# Fitting a nanobody to an Amphi-Trp domain protein

The surface this nanobody covers consists of two helical stretches and nearby loops on an Amphi-Trp domain-containing protein from Planctomycetota. All structures here are computed rather than measured, as is every verdict on whether a swap strengthens, weakens or maintains binding.

Target sequence: MTESRSHAVRLTFAEEADLEDERLRETVLAAAHGIAERTGVELERVSIDDRRLEINVKGPQILSLGLAAELRRNTDQWHRDGRGVPLWIAPDPPRDDPGSDDP

Starting nanobody: EVQLVESGGGLVQPGGSLTLSCAASGFTFSTAIMAWYRQAPGKKRELVAGIFASGFLVYMDSVKGRFTISRDNAKNSVYLQMNSLRAEDTAVYYCAAVELRPTVKEYWGQGTLVTVSS

Backbone model:
């Protein structure tokens, strides 16, 4: 509990992804845990709901962004190789935020 | 003592290039995540690019294709190659390091100013 900061990232499944296929859901969840184990990133929660994968990661934001990017790349490639269609839609994150101070 | 020392900032015209460097000491560099952040006047500090010990890369969308982060573990250094610079890239750029073990720790440099202006 010394590090209470955590960050959530979300990936949205493409329409072509069959979320009724439990093997798809299990594979995606296992991939997230595998990346975390290999990188030393600590996952707080991983869940699939409403056609979105949400991942809560303990620590600075770069950890959640890095895990999400690697997960997207690996699982999208796996899904395209096996099913011929994308797994994820393009991300719509607040990355280089167009907020009030952005030109 | 942990030190991150940025260099390479300066004044450059739009469309120009700069290379930022960060020399690190006082921690195990080869296993740390290295990153560049920037802060423009009146704005929050934001991640620009990161590089994991495994070599995995993260970029903010507005810099993809223009900026390249790299690391040299033998020199304990991380670099940011900035090409096709725009006025909106004007900011103080900070080198940062994240150690994951035994606990998560962040370290920050003092920053180097990049000004993109005609």
């Amino acid at each position: 509990m010394t590090e209470s900061r955590s960050h959530a990232v979300r990936l949205t499944f493409a329409e072509e992804a069959d979320l009724e296929d439990e093997r798809l859901r299990e594979t995606v969840l296992a991939a997230a845990h595998g990346i975390a184990e290999r990188t030393g990133v600590e996952l707080e929660r991983v869940s699939i709901d409403d056609r979105r994968l949400e991942i809560n990661v303990k620590g600075p934001q770069i950890l959640s962004l890095g895990l999400a990017a690697e997960l997207r790349r690996n699982t999208d490639q796996w899904h395209r190789d096996g099913r011929g269609v994308p797994l994820w839609i393009a991300p719509d994150p607040p990355r280089d935020d167009p907020g009030s101070d952005d030109p | 003592e942990v030190q991150l020392v940025e260099s390479g900032g300066g004044l450059v015209q739009p469309g120009g290039s700069l290379t930022l460097s960060c020399a690190a000491s006082g921690f195990t560099f080869s296993t740390a995540i290295m990153a560049w952040y920037r802060q423009a006047p009146g704005k929050k500090r934001e991640l620009v690019a990161g590089i994991f010990a495994s070599g995995f890369l993260v970029y903010m969308d507005s810099v993809k294709g223009r900026f390249t982060i790299s690391r040299d573990n033998a020199k304990n250094s991380v670099y940011l190659q900035m090409n096709s610079l725009r006025a909106e890239d004007t900011a103080v750029y900070y080198c940062a390091a994240v150690e994951l073990r035994p606990t998560v720790k962040e370290y920050w440099g003092q920053g180097t100013l990049v000004t993109v202006s005609s």

Residues are numbered sequentially along each chain, not by an antibody scheme. Each step makes one swap in the parent sequence, the best nanobody so far, and only a superior variant replaces it. CDR1, CDR2 and CDR3 are the binder's variable loops.

## Step 1: V98->W

Problem: What does a much larger side chain do at this CDR3 position?

Solution: V98->W is about level with the parent sequence by the score. Valine rests on target P60. Tryptophan also reaches target I62, but binder E106 loses its contact with P60, so gain and loss may cancel.

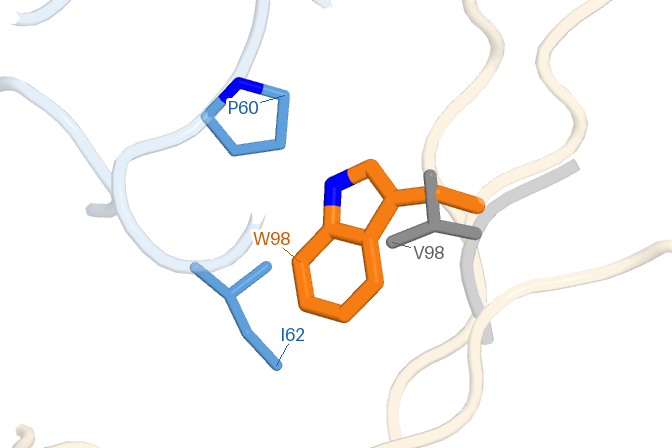
V98->W beside target P60 and I62, with the old side chain gray, the new one orange and target residues blue. In every panel, a dashed line is a polar contact in that particular model; some don't hold up in repeat predictions, and the text doesn't count them.

## Step 2: V58->Q

Problem: How does a polar amide compare with valine in CDR2?

Solution: V58->Q is inferior by the score. Valine lies against target L65, a hydrophobic neighbor that may suit glutamine poorly. The variant cannot be placed reliably on the target, so its contacts are unknown.

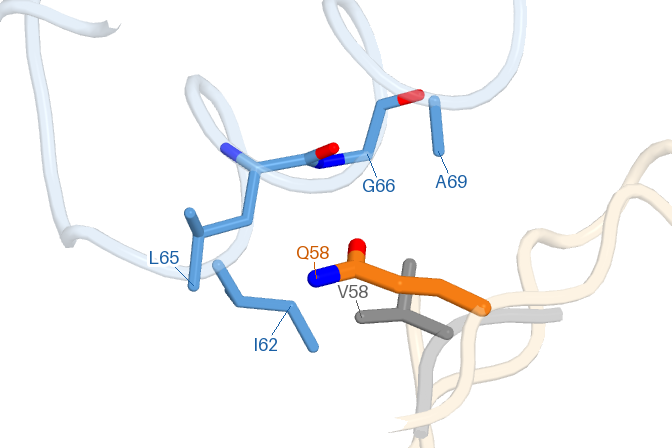
V58->Q with target I62, L65, G66 and A69.

## Step 3: L100->T

Problem: What happens when a CDR3 leucine becomes smaller and more polar?

Solution: By the score, L100->T is superior, and it enters the parent sequence. Threonine keeps leucine's contacts with target G40 and L63 and adds a hydrogen bond to the backbone of target T39. The binder shifts, and its R101 now touches G40 and hydrogen-bonds to the target backbone at E37 and R38. Helix ends often expose carbonyl oxygens, which may explain why donors suit this spot.

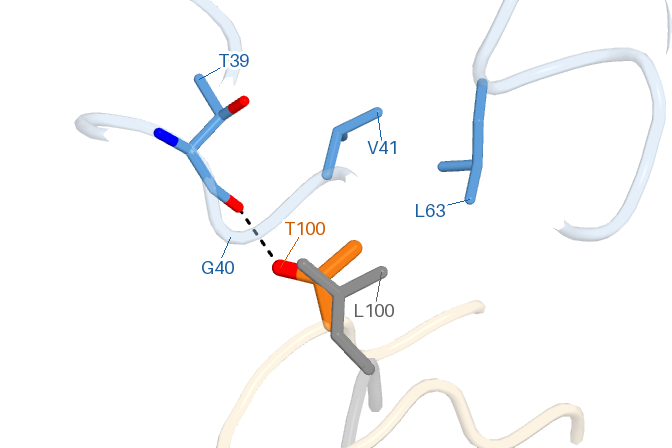
L100->T with target T39, G40, V41 and L63.

## Step 4: F56->Y

Problem: Does a hydroxyl on this CDR2 ring matter?

Solution: F56->Y leaves the score about unchanged. Phenylalanine now lies against target R73, whereas tyrosine meets target A69 and D102 in a shifted pose. Binder E106 also loses its salt bridge to target R5, in what appears to be an even trade.

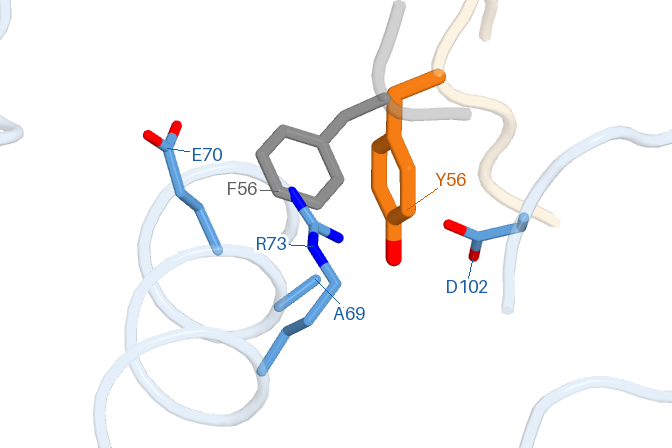
F56->Y with target A69, E70, R73 and D102.

## Step 5: V58->I

Problem: What does one more carbon do at binder position 58?

Solution: V58->I roughly ties with the parent sequence. Valine touches target I62 and L65, and isoleucine adds target G66 as the binder moves. Both are branched and hydrophobic, which may matter more than their reach.

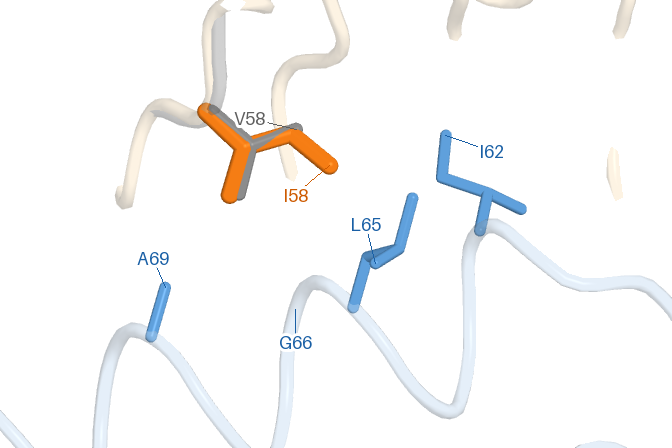
V58->I near target I62, L65, G66 and A69, with the old binder laid onto the new pose.

## Step 6: V98->I

Problem: How does the same enlargement fare in CDR3?

Solution: The score rates V98->I about equal. The pose changes, and valine's contact with target P60 gives way to a light brush against target I62 and L63. This position seems to contribute little.

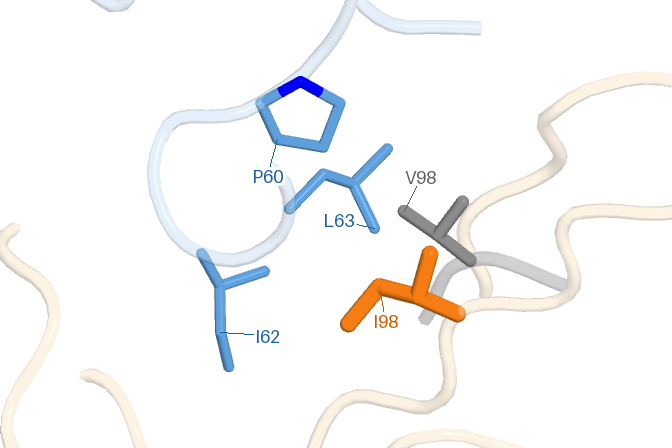
V98->I with target P60, I62 and L63.

## Step 7: R101->D

Problem: What follows from reversing a charge in CDR3?

Solution: R101->D is far inferior by the score. Arginine hydrogen-bonds to the backbone of target E37 and R38 and touches G40, while aspartate finds no lasting contact and the binder shifts. Its short, negative side chain cannot donate those bonds, a likely cause of the drop.

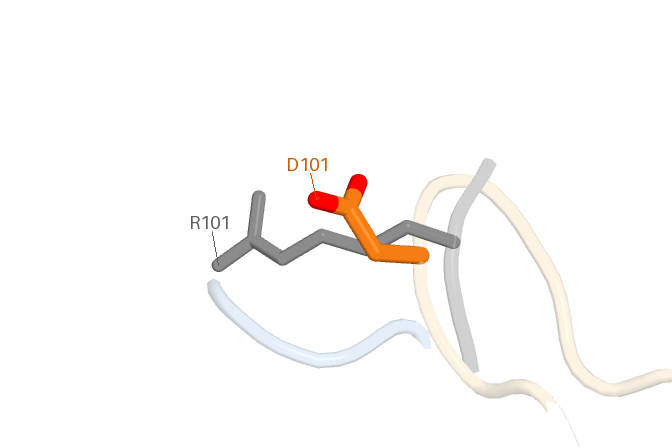
R101->D, with the old binder laid onto the new pose and no target residue close enough to draw.

## Step 8: I33->F

Problem: How does an aromatic ring compare with isoleucine in CDR1?

Solution: The score finds I33->F inferior. Isoleucine sits against target I62. In the altered pose, phenylalanine meets target L63 instead, which binder V98 also touches. These contacts apparently do not replace the original fit.

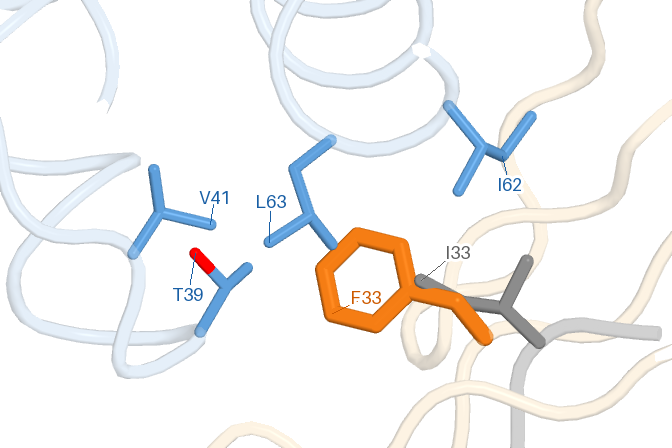
I33->F with target T39, V41, I62 and L63.

## Step 9: G50->V

Problem: What if a CDR2 glycine acquires a side chain?

Solution: G50->V comes out inferior by the score. Glycine only grazes target I62, whereas the new valine and binder V98 both settle against it. However, the binder moves, its F52 leaves I62, and its R101 loses the hydrogen bond to target R38. Filling this space may displace more useful contacts.

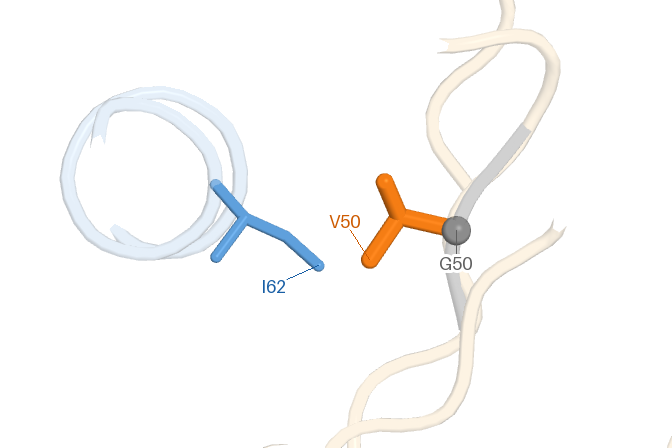
G50->V near target I62, with the old binder laid onto the new pose.

## Step 10: F56->I

Problem: What comes of exchanging a CDR2 ring for a branched side chain?

Solution: F56->I is superior by the score and is carried forward. Where phenylalanine leans on target R73, isoleucine spans target A69, E70 and R73, although the pose shifts and binder V98 leaves target P60. The compact shape probably fits this helix face better than either ring.

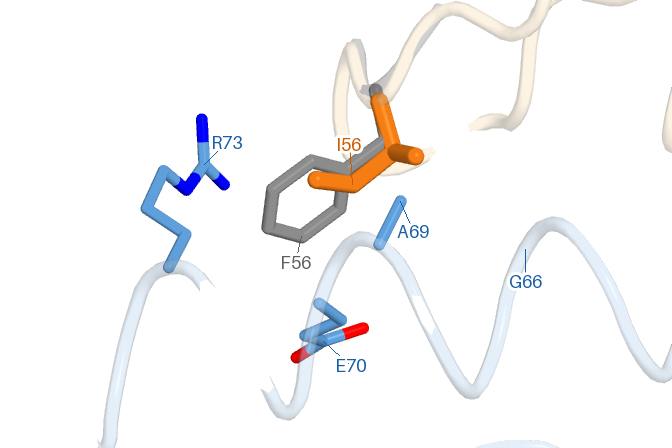
F56->I near target G66, A69, E70 and R73, with the old binder laid onto the new pose.

## Step 11: I33->W

Problem: What does the largest side chain do in CDR1?

Solution: By the score, I33->W is inferior. Tryptophan retains isoleucine's contact with target I62 and adds target T39, V41, L63 and G66, while binder V98 also gains L63. The contacts do not explain the result: touching more of the target need not improve predicted binding.

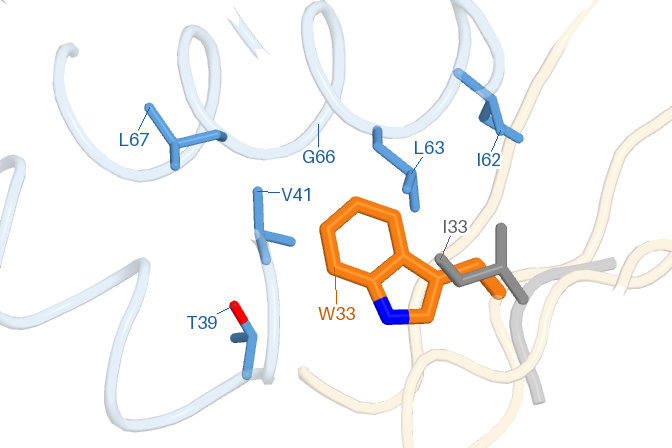
I33->W with target T39, V41, I62, L63, G66 and L67.

## Step 12: E106->L

Problem: What happens when an acidic CDR3 residue turns hydrophobic?

Solution: E106->L proves superior by the score and joins the parent sequence. Glutamate touches target P60, and leucine lies against both P60 and P103, whose nonpolar rings plausibly prefer an uncharged partner. In the binder's framework, Y37 gains target P103 and M60 gains target P94, though E46 comes near the like charge of target D96.

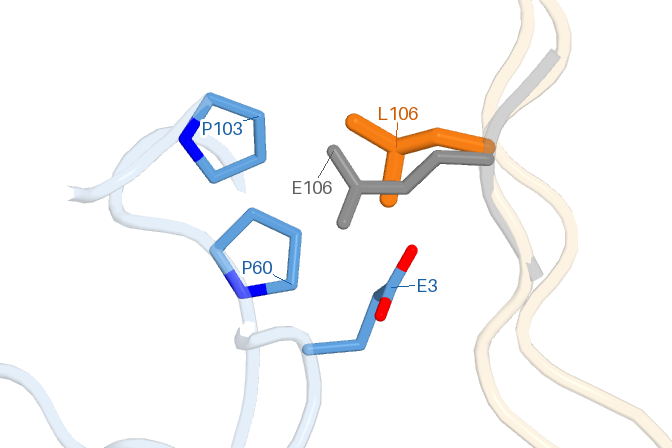
E106->L with target E3, P60 and P103.

## Step 13: R101->S

Problem: How does a small hydroxyl side chain compare with arginine in CDR3?

Solution: R101->S is inferior to the parent sequence by the score. Serine holds none of arginine's contacts with target E37, R38 and G40, probably for lack of reach. Binder I56 also trades target A69 for G66, and binder M60 leaves target P94.

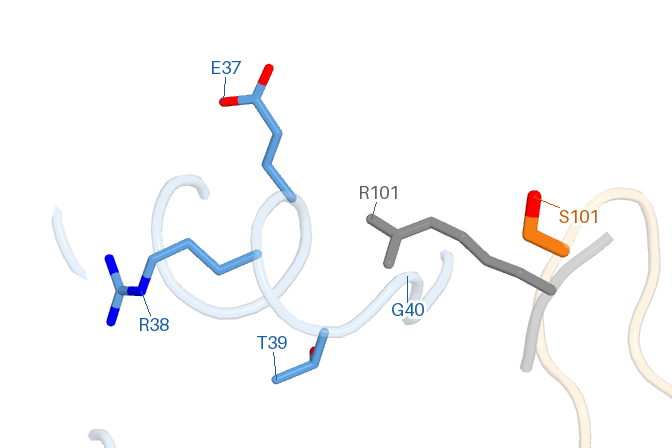
R101->S with target E37, R38, T39 and G40.

## Step 14: T100->E

Problem: What does a negative charge do at binder position 100?

Solution: The score places T100->E far below the parent sequence. Glutamate keeps target L63 but loses threonine's contact with G40 and its hydrogen bond to the T39 backbone. Binder Y37 and M60 also lose contacts with the target's tail. Like leucine, glutamate has no side-chain donor, and its charge may add a penalty.

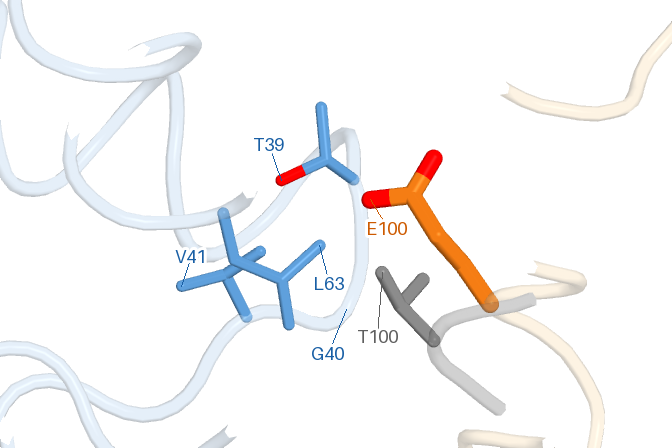
T100->E with target T39, G40, V41 and L63.

## Step 15: R101->N

Problem: How does a neutral amide fare at binder position 101?

Solution: R101->N is inferior by the score. Asparagine can donate hydrogen bonds, yet arginine's bonds to the backbone of target E37 and R38 vanish, and it makes no stable contact of its own. A donor alone seems insufficient without arginine's length or charge.

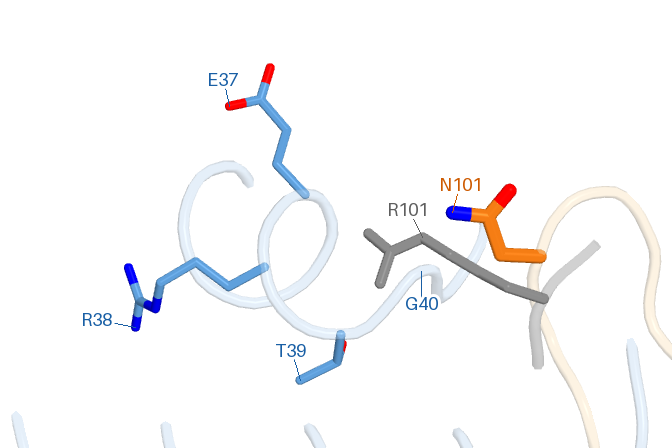
R101->N with target E37, R38, T39 and G40.

## Step 16: V104->K

Problem: What changes when a CDR3 valine becomes long and positive?

Solution: The score marks V104->K as inferior. Valine nestles among target E3, P60 and L63. Lysine keeps only L63 of these, reaching target G59 and forming a salt bridge with target E42. That charge pair may not repay the lost packing.

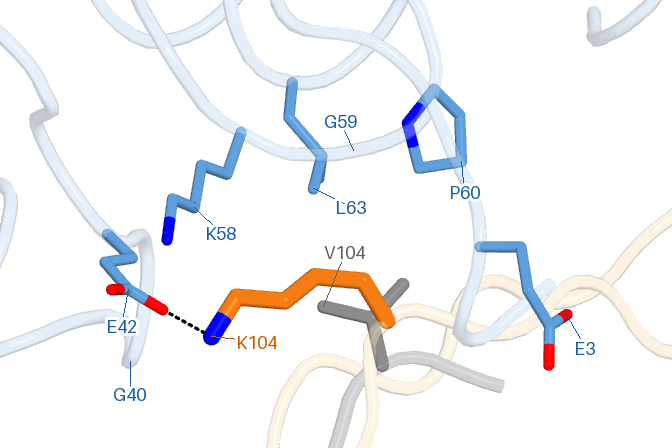
V104->K with target residues including E3, E42, G59, P60 and L63.

## Step 17: I33->W

Problem: How does this swap fare now that the parent sequence carries L106?

Solution: Here I33->W is far inferior by the score. Tryptophan touches target L63 and G66 but gives up isoleucine's contact with I62, and binder Y37 loses target P103. These losses may explain the larger penalty and suggest that a swap's effect depends on the surrounding sequence.

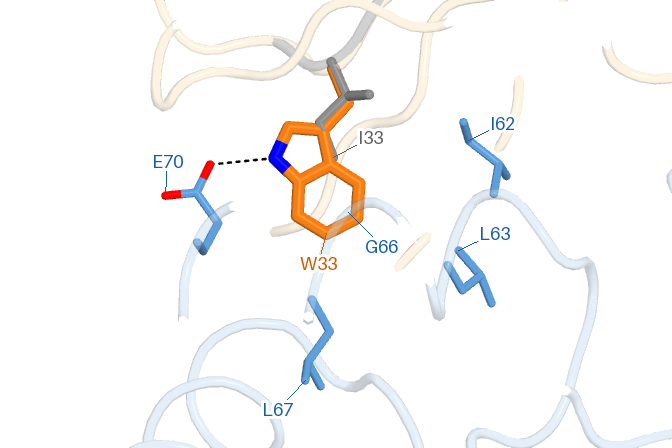
I33->W near target I62, L63, G66, L67 and E70, with the old binder laid onto the new pose.

## Step 18: R101->Y

Problem: What does a large aromatic donor offer at binder position 101?

Solution: By the score, R101->Y is inferior. Arginine's hold on target E37, R38 and G40 disappears, and tyrosine finds no steady partner. As the pose shifts, binder F52 gains target T39 and L63, but binder D61 loses its backbone hydrogen bond to target P94. Size alone does not appear to replace arginine's flexible, charged reach.

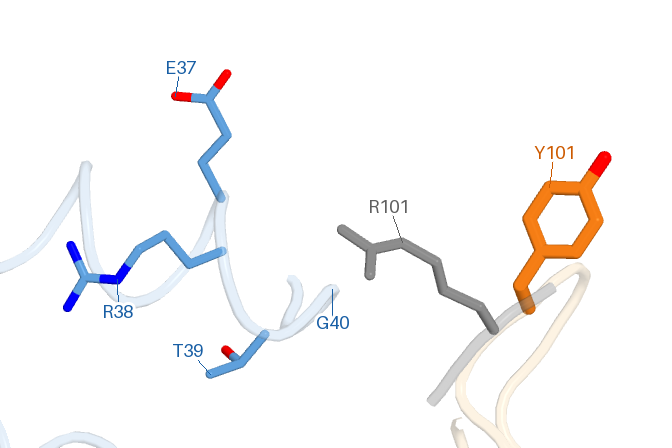
R101->Y with target E37, R38, T39 and G40.

## Step 19: Y59->F

Problem: What follows from removing a hydroxyl in CDR2?

Solution: Y59->F is about equivalent by the score, so tyrosine stays. Tyrosine only skims target P94, and phenylalanine has no persistent contact. Binder M60 loses target R95 and binder D61 loses its bond to P94. These losses may be offset as binder V58 gains target I62 and binder E46 parts from target D96.

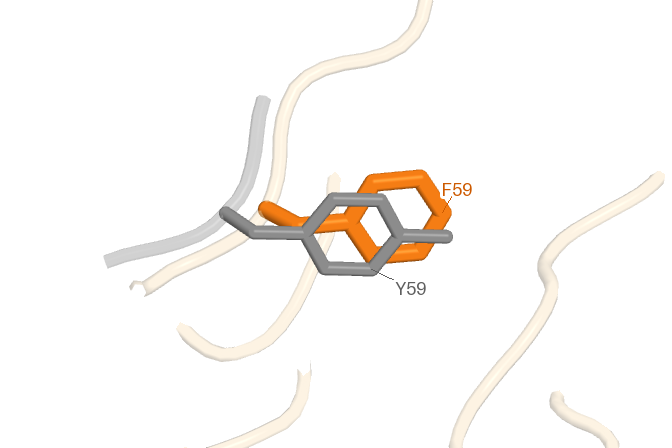
Y59->F, with no target residue close enough to draw.

## The resulting design

The best design combines L100->T + F56->I + E106->L. It is far superior to the start by the score, and its interface is predicted with confidence.

Final nanobody: EVQLVESGGGLVQPGGSLTLSCAASGFTFSTAIMAWYRQAPGKKRELVAGIFASGILVYMDSVKGRFTISRDNAKNSVYLQMNSLRAEDTAVYYCAAVETRPTVKLYWGQGTLVTVSS

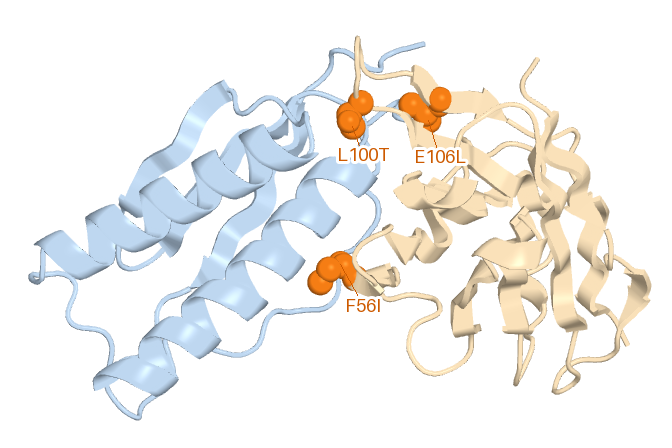
The whole final complex, target pale blue and binder pale orange, with the side chains from L100->T + F56->I + E106->L as orange spheres.

## What this target wants from a binder

The predictions favor hydrogen-bond donors facing the target backbone from E37 to T39: threonine at binder position 100 and arginine at 101.

Across the neighboring surface, they favor branched hydrophobic side chains. Binder I33, along with L47 and F52, covers target I62. Valine or isoleucine at binder 58 meets target L65, and binder I56 spans target A69, E70 and R73. Binder V104 and L106 share target P60.

The target's tail is also engaged in the model. Its P103 meets binder Y37, L106 and W108, its P93 to R95 stretch meets binder M60 and D61, and its D96 forms a salt bridge with binder K44. These framework residues remain untested by swaps.

In the binder, the predictions disfavor acidic residues at 100 and 101, aromatic bulk at 33, valine in place of G50, glutamine at 58 and lysine at 104. The swaps tried at 59 and 98 make little difference. Overall, they favor a fitting shape and well-placed donors over simply adding contacts.